Client: The target is large ribosomal subunit protein uL22 from Katanobacteria, possibly just one domain of it: MNEATVLGKYIRISPTKLGRSADLIRGIKVTEAKRRLEFAGNKSAEILLKRVNDGVSNAKNKGLKEENLLVKEVLIGPGPSAKRIRAGAQGRAKRILKKTSQLFIRLEELT

The starting minibinder is: SRKVRYVRRKYRRLRRKKPEFKVSEEDLEKFLEKVDEDEDEFIALFKFVEFLWKNGFKGYSKDKIFYLLLA

Predicted complex (target, then binder):
Amino acid sequence: MNEATVLGKYIRISPTKLGRSADLIRGIKVTEAKRRLEFAGNKSAEILLKRVNDGVSNAKNKGLKEENLLVKEVLIGPGPSAKRIRAGAQGRAKRILKKTSQLFIRLEELT
Amino acid sequence: SRKVRYVRRKYRRLRRKKPEFKVSEEDLEKFLEKVDEDEDEFIALFKFVEFLWKNGFKGYSKDKIFYLLLA
């Protein structure tokens, strides 16, 4: 199969936020996907752009050309969450939930 | 193996949540025989998402199946 895959494990961003950026790039050419992510400019877009670039590098190592690549799959699921405890006002404890995401990207050659 | 136990656990949890689920335990075992021992467990899980989608987890996109397996 002429494809390249990328995993993102335990990414410190919520699945909802990452999903909004993923919606920008599903099913289009990698070159256009990178343009959209660069234009969006937010943290989740930066994360996806980095992972898309990793996928392009993997594809080039297999002899595929970037201009021939389609973003075939972007799958996002919840990762483990960490609870944080920090001091609140007047010594009261405050709990903070840090959500994470699991990311899978598949790039596929157009032919 | 660790990947096989991981996928079996996710299958059983999903089957409990979604009784309309049509993939039998026999079909699961046939899929598990083909798991690449050198792959990451999440790659195995993604291949399982594709398997479920193709084999009659009707009405669900691959995205939703992946989310449900990980939730």

Consultant: All structures here are computed, so every effect on binding is a prediction, not a measurement.

Client: What does K62Q+L70I do? In the binder's fourth helix, Lys62 forms a salt bridge with the target's Glu73 and lies near its Arg106, while Leu70 rests against target Gly77, Pro78 and Gln102.

Consultant: Predicted affinity is lower, and the variant has no reliable placement on the target. Losing the charge pair or moving leucine's branch closer to the backbone could be responsible. The starting design remains the incumbent.

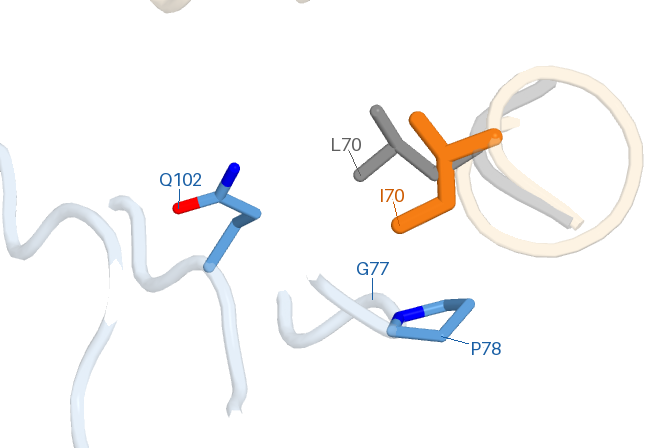
L70I beside target Gly77, Pro78 and Gln102, overlaid on the earlier pose, with the old side chain gray, the new one orange and target residues blue. In every panel, a dashed line is a polar contact in that particular model; the text counts only contacts that most of the models share.

Client: And D63F+Y67I? On the same helix, Asp63 pairs with target Arg26 and touches Leu75, and Tyr67 lies against target Pro78.

Consultant: Computed binding goes down, with the pose uncertain, so both are dropped. Phenylalanine cannot form the salt bridge, and isoleucine offers proline no aromatic face; either might matter.

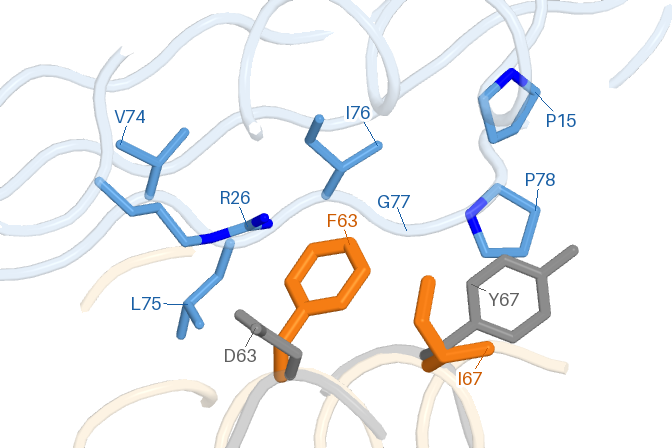
D63F+Y67I overlaid on the earlier pose, near target Arg26, Leu75 and Pro78.

Client: What about D40L? Asp40, in a binder loop, touches target Leu7 and pairs with Lys9.

Consultant: The modelled interface deteriorates, and the incumbent stays. No dependable pose emerges, but I infer that an acid suits the spot beside Lys9 better than a hydrophobic group does.

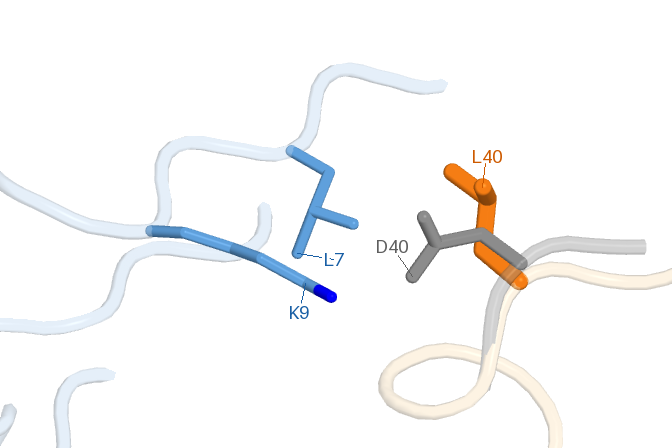
D40L with target Leu7 and Lys9.

Client: How does K62E+F66L fare? Lys62 has its bridge to Glu73, and the binder's Phe66, in helix four, covers the target strand at Leu75, Ile76 and Gly77.

Consultant: Predicted affinity decreases, the placement is doubtful, and neither is kept. Glutamate may repel Glu73, while leucine may cover the strand less well than a flat ring.

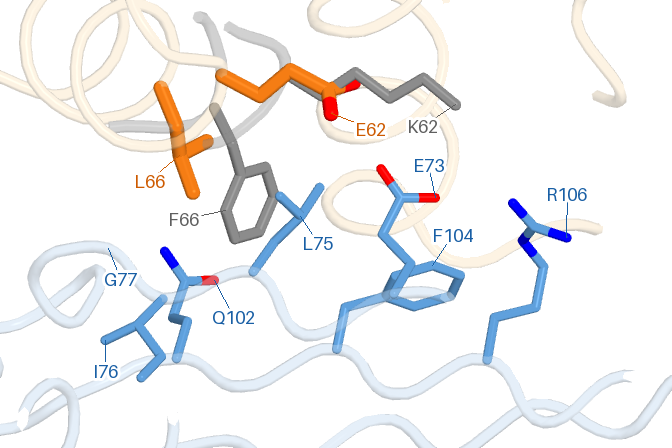
K62E+F66L near target Glu73, Leu75, Ile76 and Gly77.

Client: Take D40G+V49Q+D63Y+L70Q. Asp40 and Asp63 pair with target Lys9 and Arg26, Leu70 meets Gly77, Pro78 and Gln102, and Val49 in helix three has no lasting target contact.

Consultant: Computed binding goes down without a trustworthy pose, so the incumbent stands. Two acids and a hydrophobic contact residue go at once, and their effects cannot be separated.

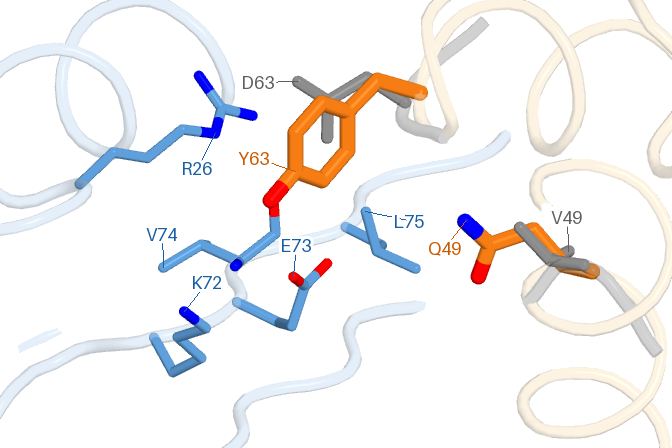
D63Y and V49Q overlaid on the earlier pose, near target Arg26, Glu73 and Leu75.

Client: What happens with I43L+F66M? Ile43, in helix three, touches target Leu7 and Phe104, and Phe66 spans Leu75 to Gly77.

Consultant: Predicted affinity is lower, and the pair is discarded. The binding geometry is unresolved, though both replacements are hydrophobic, which suggests that shape matters at one position or both.

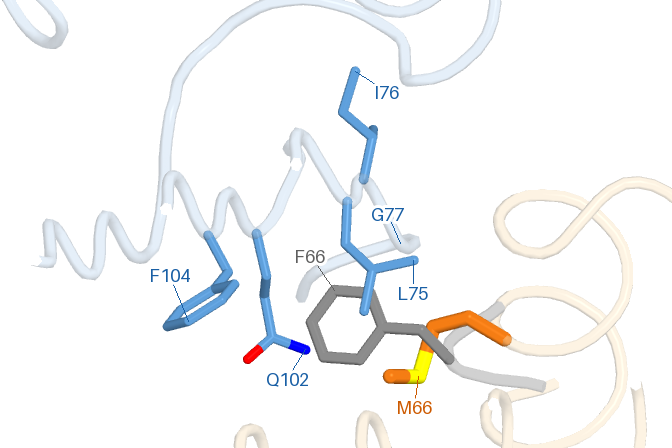
F66M beside target Leu75, Ile76, Gly77 and Phe104.

Client: And F42M? Phe42, also in helix three, sits against target Leu7, Lys9 and Gln102.

Consultant: The modelled interface improves, making this the incumbent. Met42 keeps Leu7 and Gln102 but lets go of Lys9. A flexible, unbranched chain probably settles between these strand residues more easily than a rigid ring.

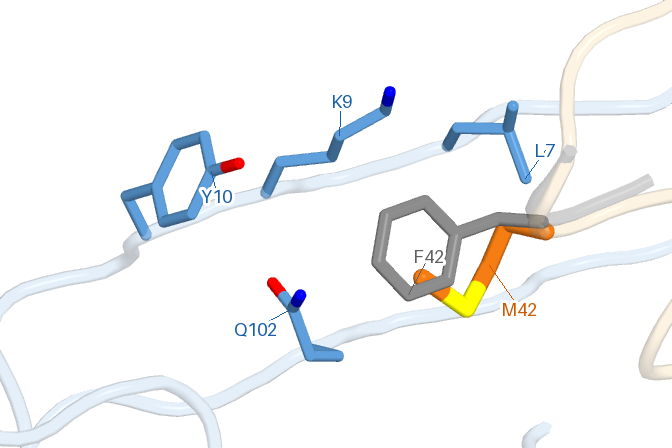
F42M with target Leu7, Lys9, Tyr10 and Gln102.

Client: What about K18H+E50Q? Lys18, in a binder loop, has no persistent target contact, and Glu50 in helix three only grazes target Arg106.

Consultant: Predicted affinity increases, and both carry forward. Neither new residue holds a target contact, so the effect is presumably indirect. Met42 gains target Leu103 and Tyr67 gains Pro15, while Lys62 is no longer close to the like charge of Arg106 and Asp63 leaves Leu75.

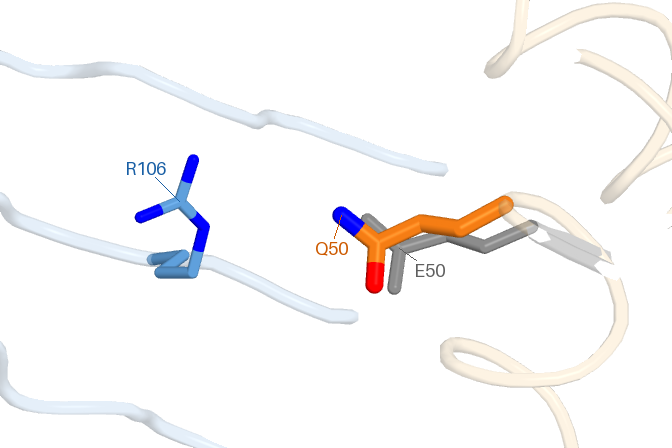
E50Q near target Arg106.

Client: How about F46A? Phe46, in helix three, touches target Glu73, Leu75 and Phe104.

Consultant: Predicted affinity is about the same, so the incumbent is retained. Ala46 reaches only Phe104, suggesting that the ring's additional contacts bring little net benefit.

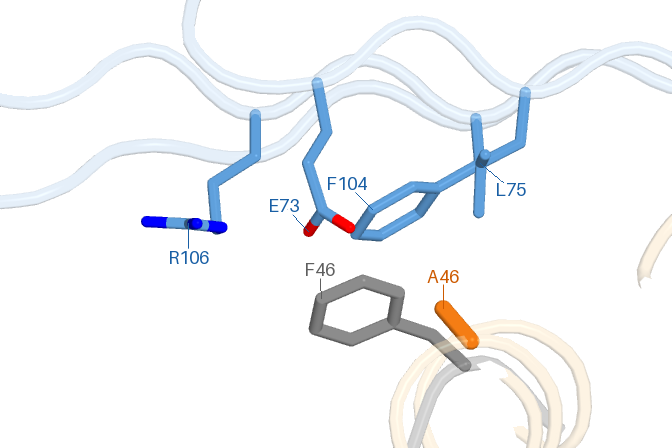
F46A with target Glu73, Leu75, Phe104 and Arg106.

Client: And L70A, where leucine meets target Gly77, Pro78 and Gln102?

Consultant: Computed binding goes down sharply, and leucine stays. Ala70 retains only Pro78, so a methyl group is probably too short to fill this space.

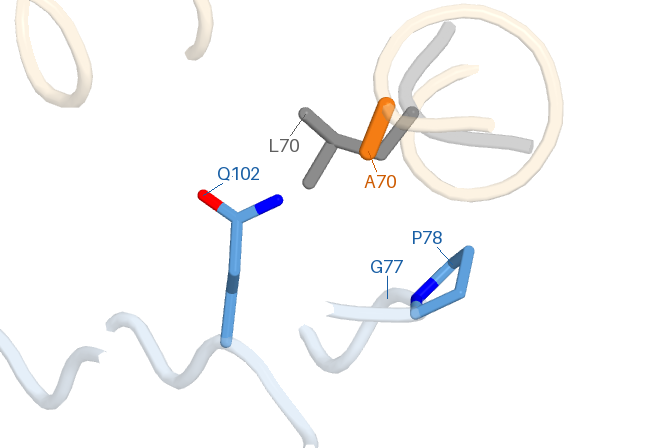
L70A with target Gly77, Pro78 and Gln102.

Client: What does L70F do against those same three target residues?

Consultant: Predicted affinity is much lower, so the incumbent holds. Phe70 touches all three, but Met42 loses target Leu103. Taken with alanine, this suggests a site that needs leucine's size and shape; touching the same neighbours does not guarantee the same fit.

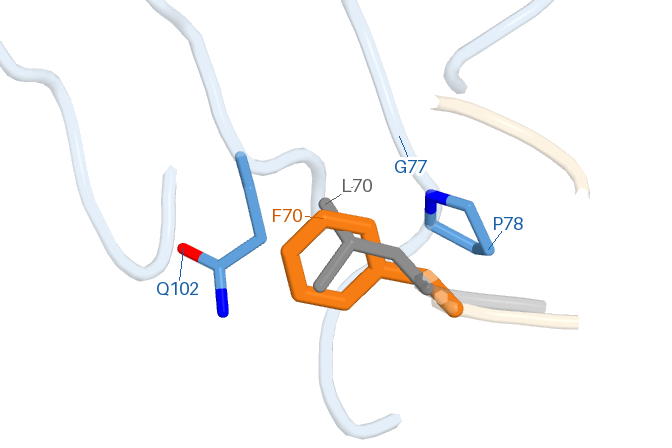
L70F with target Gly77, Pro78 and Gln102.

Client: Consider D40E+I43V+F46A+D63S. Asp40 touches target Leu7 and pairs with Lys9, Ile43 now meets just Leu7, and Phe46 contacts Glu73, Leu75 and Phe104. Asp63 only skims target Arg26 and Val74 to Ile76.

Consultant: Predicted affinity is higher, and all four enter the incumbent. Glu40 and Val43 preserve their predecessors' contacts, Ala46 keeps only Phe104, and Ser63 still skims the surface. Met42 trades Leu103 for Phe104, and Lys62 loses its bridge to Glu73. Smaller side chains may let the helices seat better, but no single substitution earns the credit, and F46A alone was neutral.

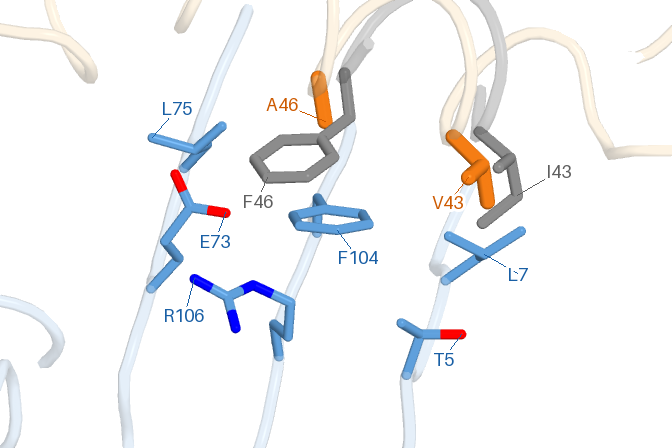
F46A and I43V near target Leu7, Glu73, Leu75 and Phe104.

Client: What about M42F in this background? Met42 now touches target Leu7, Lys9, Gln102 and Phe104.

Consultant: The modelled interface deteriorates markedly, so methionine stays. Phe42 keeps the first three but misses Phe104. The predictions now favor methionine in two backgrounds, plausibly because it can bend to follow the surface.

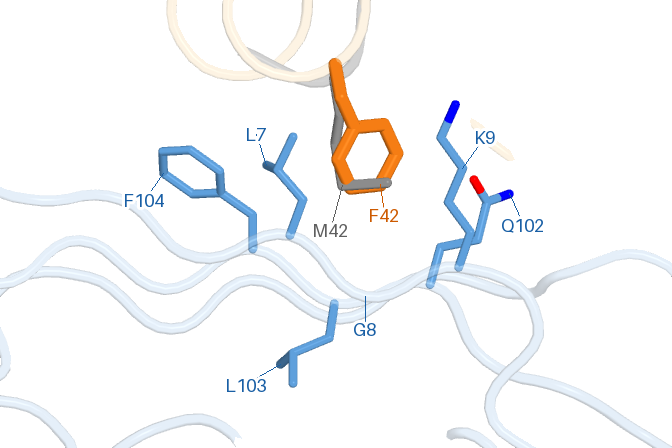
M42F with target Leu7, Lys9, Gln102 and Phe104.

Client: And R2E+E26K? The binder's Arg2 and Glu26, in helices one and two, have no sustained contact with the target.

Consultant: Computed binding goes up, giving a new incumbent. Both positions stay out of contact, yet Lys62 regains Glu73, and Ser63 settles against Leu75 and hydrogen bonds to the backbone of target Ile76. The contacts don't explain how these charge reversals bring that about.

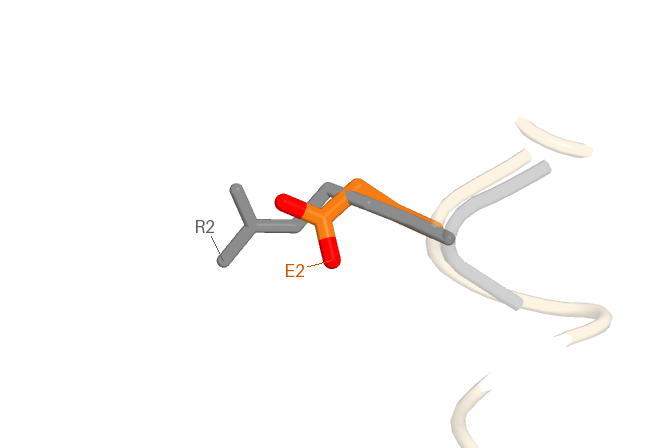
R2E, with no target residue close enough to be drawn.

Client: What does A46G do? Ala46 rests against target Phe104.

Consultant: Predicted affinity decreases steeply, and alanine is kept. Gly46 hardly reaches Phe104. Although Phe66 picks up Phe104 and Leu70 gains Gly77, Met42 loses Phe104 and Ser63 loses both Leu75 and its hydrogen bond. Alanine and phenylalanine each offer a nonpolar contact; glycine offers no side chain and may also loosen the helix.

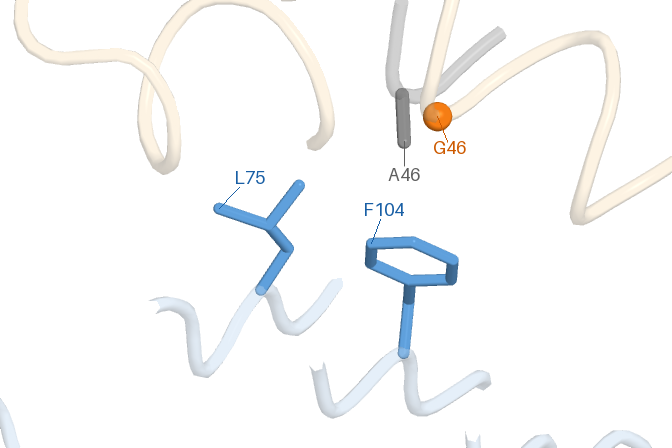
A46G with target Leu75 and Phe104.

Client: How does M42I+A71Y fare? Met42 spans target Leu7, Lys9, Gln102 and Phe104, while Ala71, at the binder's tail, just brushes Pro78.

Consultant: Computed binding goes down a long way, and neither is adopted. Tyr71 lies against Pro78 and Leu70 gains Gly77, but Ile42 retains only Leu7. Ser63 leaves Leu75 and Ile76 to hydrogen bond with target Arg26 and the Val74 backbone. Isoleucine's shorter, branched chain is a likely cause, though the tyrosine may contribute.

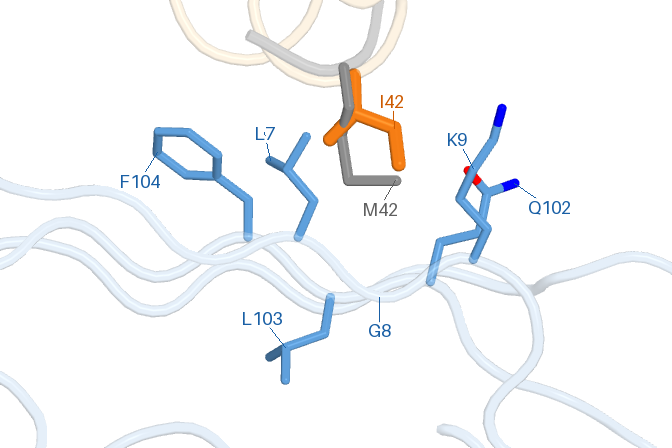
M42I with target Leu7, Lys9, Gln102 and Phe104.

Client: And V43A+Y67F? Val43 touches target Leu7, and Tyr67 lies against Pro15, Gly77 and Pro78.

Consultant: Predicted affinity is far lower, and the incumbent stays. The binder shifts: Ala43 meets target Glu3, and Phe67 moves onto Leu75 to Gly77, Gln102 and Leu103. Glu40 leaves Leu7 for target Thr5, Met42 loses Leu7 and Lys9, and binder Glu39 approaches the like charge of Glu3. Valine's bulk or tyrosine's hydroxyl may help hold the alignment, but this variant cannot say which.

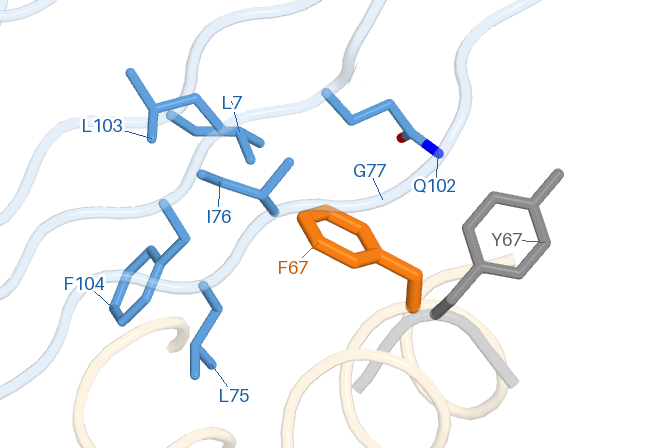
Y67F near target Leu75, Ile76, Gly77, Gln102 and Leu103, with the old binder laid onto the new pose.

Client: Which design comes out best overall?

Consultant: The incumbent carrying R2E+K18H+E26K+D40E+F42M+I43V+F46A+E50Q+D63S has a confidently modelled interface and much higher predicted affinity than the start. Its sequence is: SEKVRYVRRKYRRLRRKHPEFKVSEKDLEKFLEKVDEDEEEMVALAKFVQFLWKNGFKGYSKSKIFYLLLA

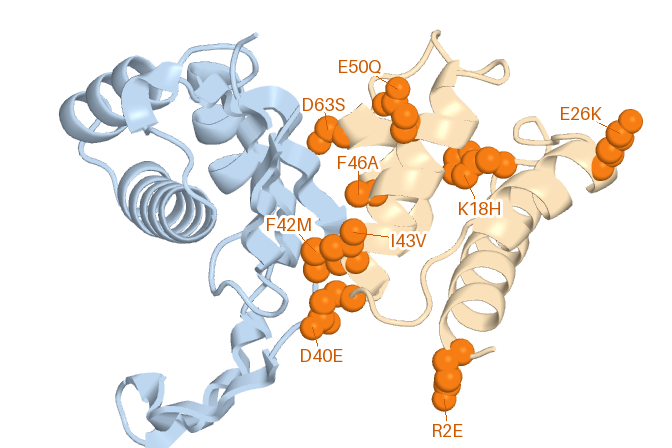
The final complex, with the target pale blue, the binder pale orange and side chains that differ from the start as orange spheres.

Client: So what does this target want from a binder?

Consultant: The predictions favor two helices fitted closely against its strands. On helix three, they favor flexible Met42 across target Leu7, Lys9, Gln102 and Phe104, a modest hydrophobic residue at 43 against Leu7, and at least a methyl group at 46 against Phe104. An acid at loop position 40 is preferred to leucine, although Glu40 ends up touching Leu7 without a salt bridge to Lys9.

On helix four, Leu70 against target Pro78 and Gln102 has the clearest support. The best design also has Lys62 pairing with Glu73, small polar Ser63 bonding to the Ile76 backbone, Phe66 over Leu75 to Gly77, and Tyr67 against Pro15, Gly77 and Pro78. Those four are less certain, having changed only alongside other substitutions.

The predictions argue against phenylalanine and perhaps isoleucine at 42, glycine at 46, and alanine or phenylalanine at 70. Overall they favor fit over bulk, and suggest that residues away from the interface can matter too.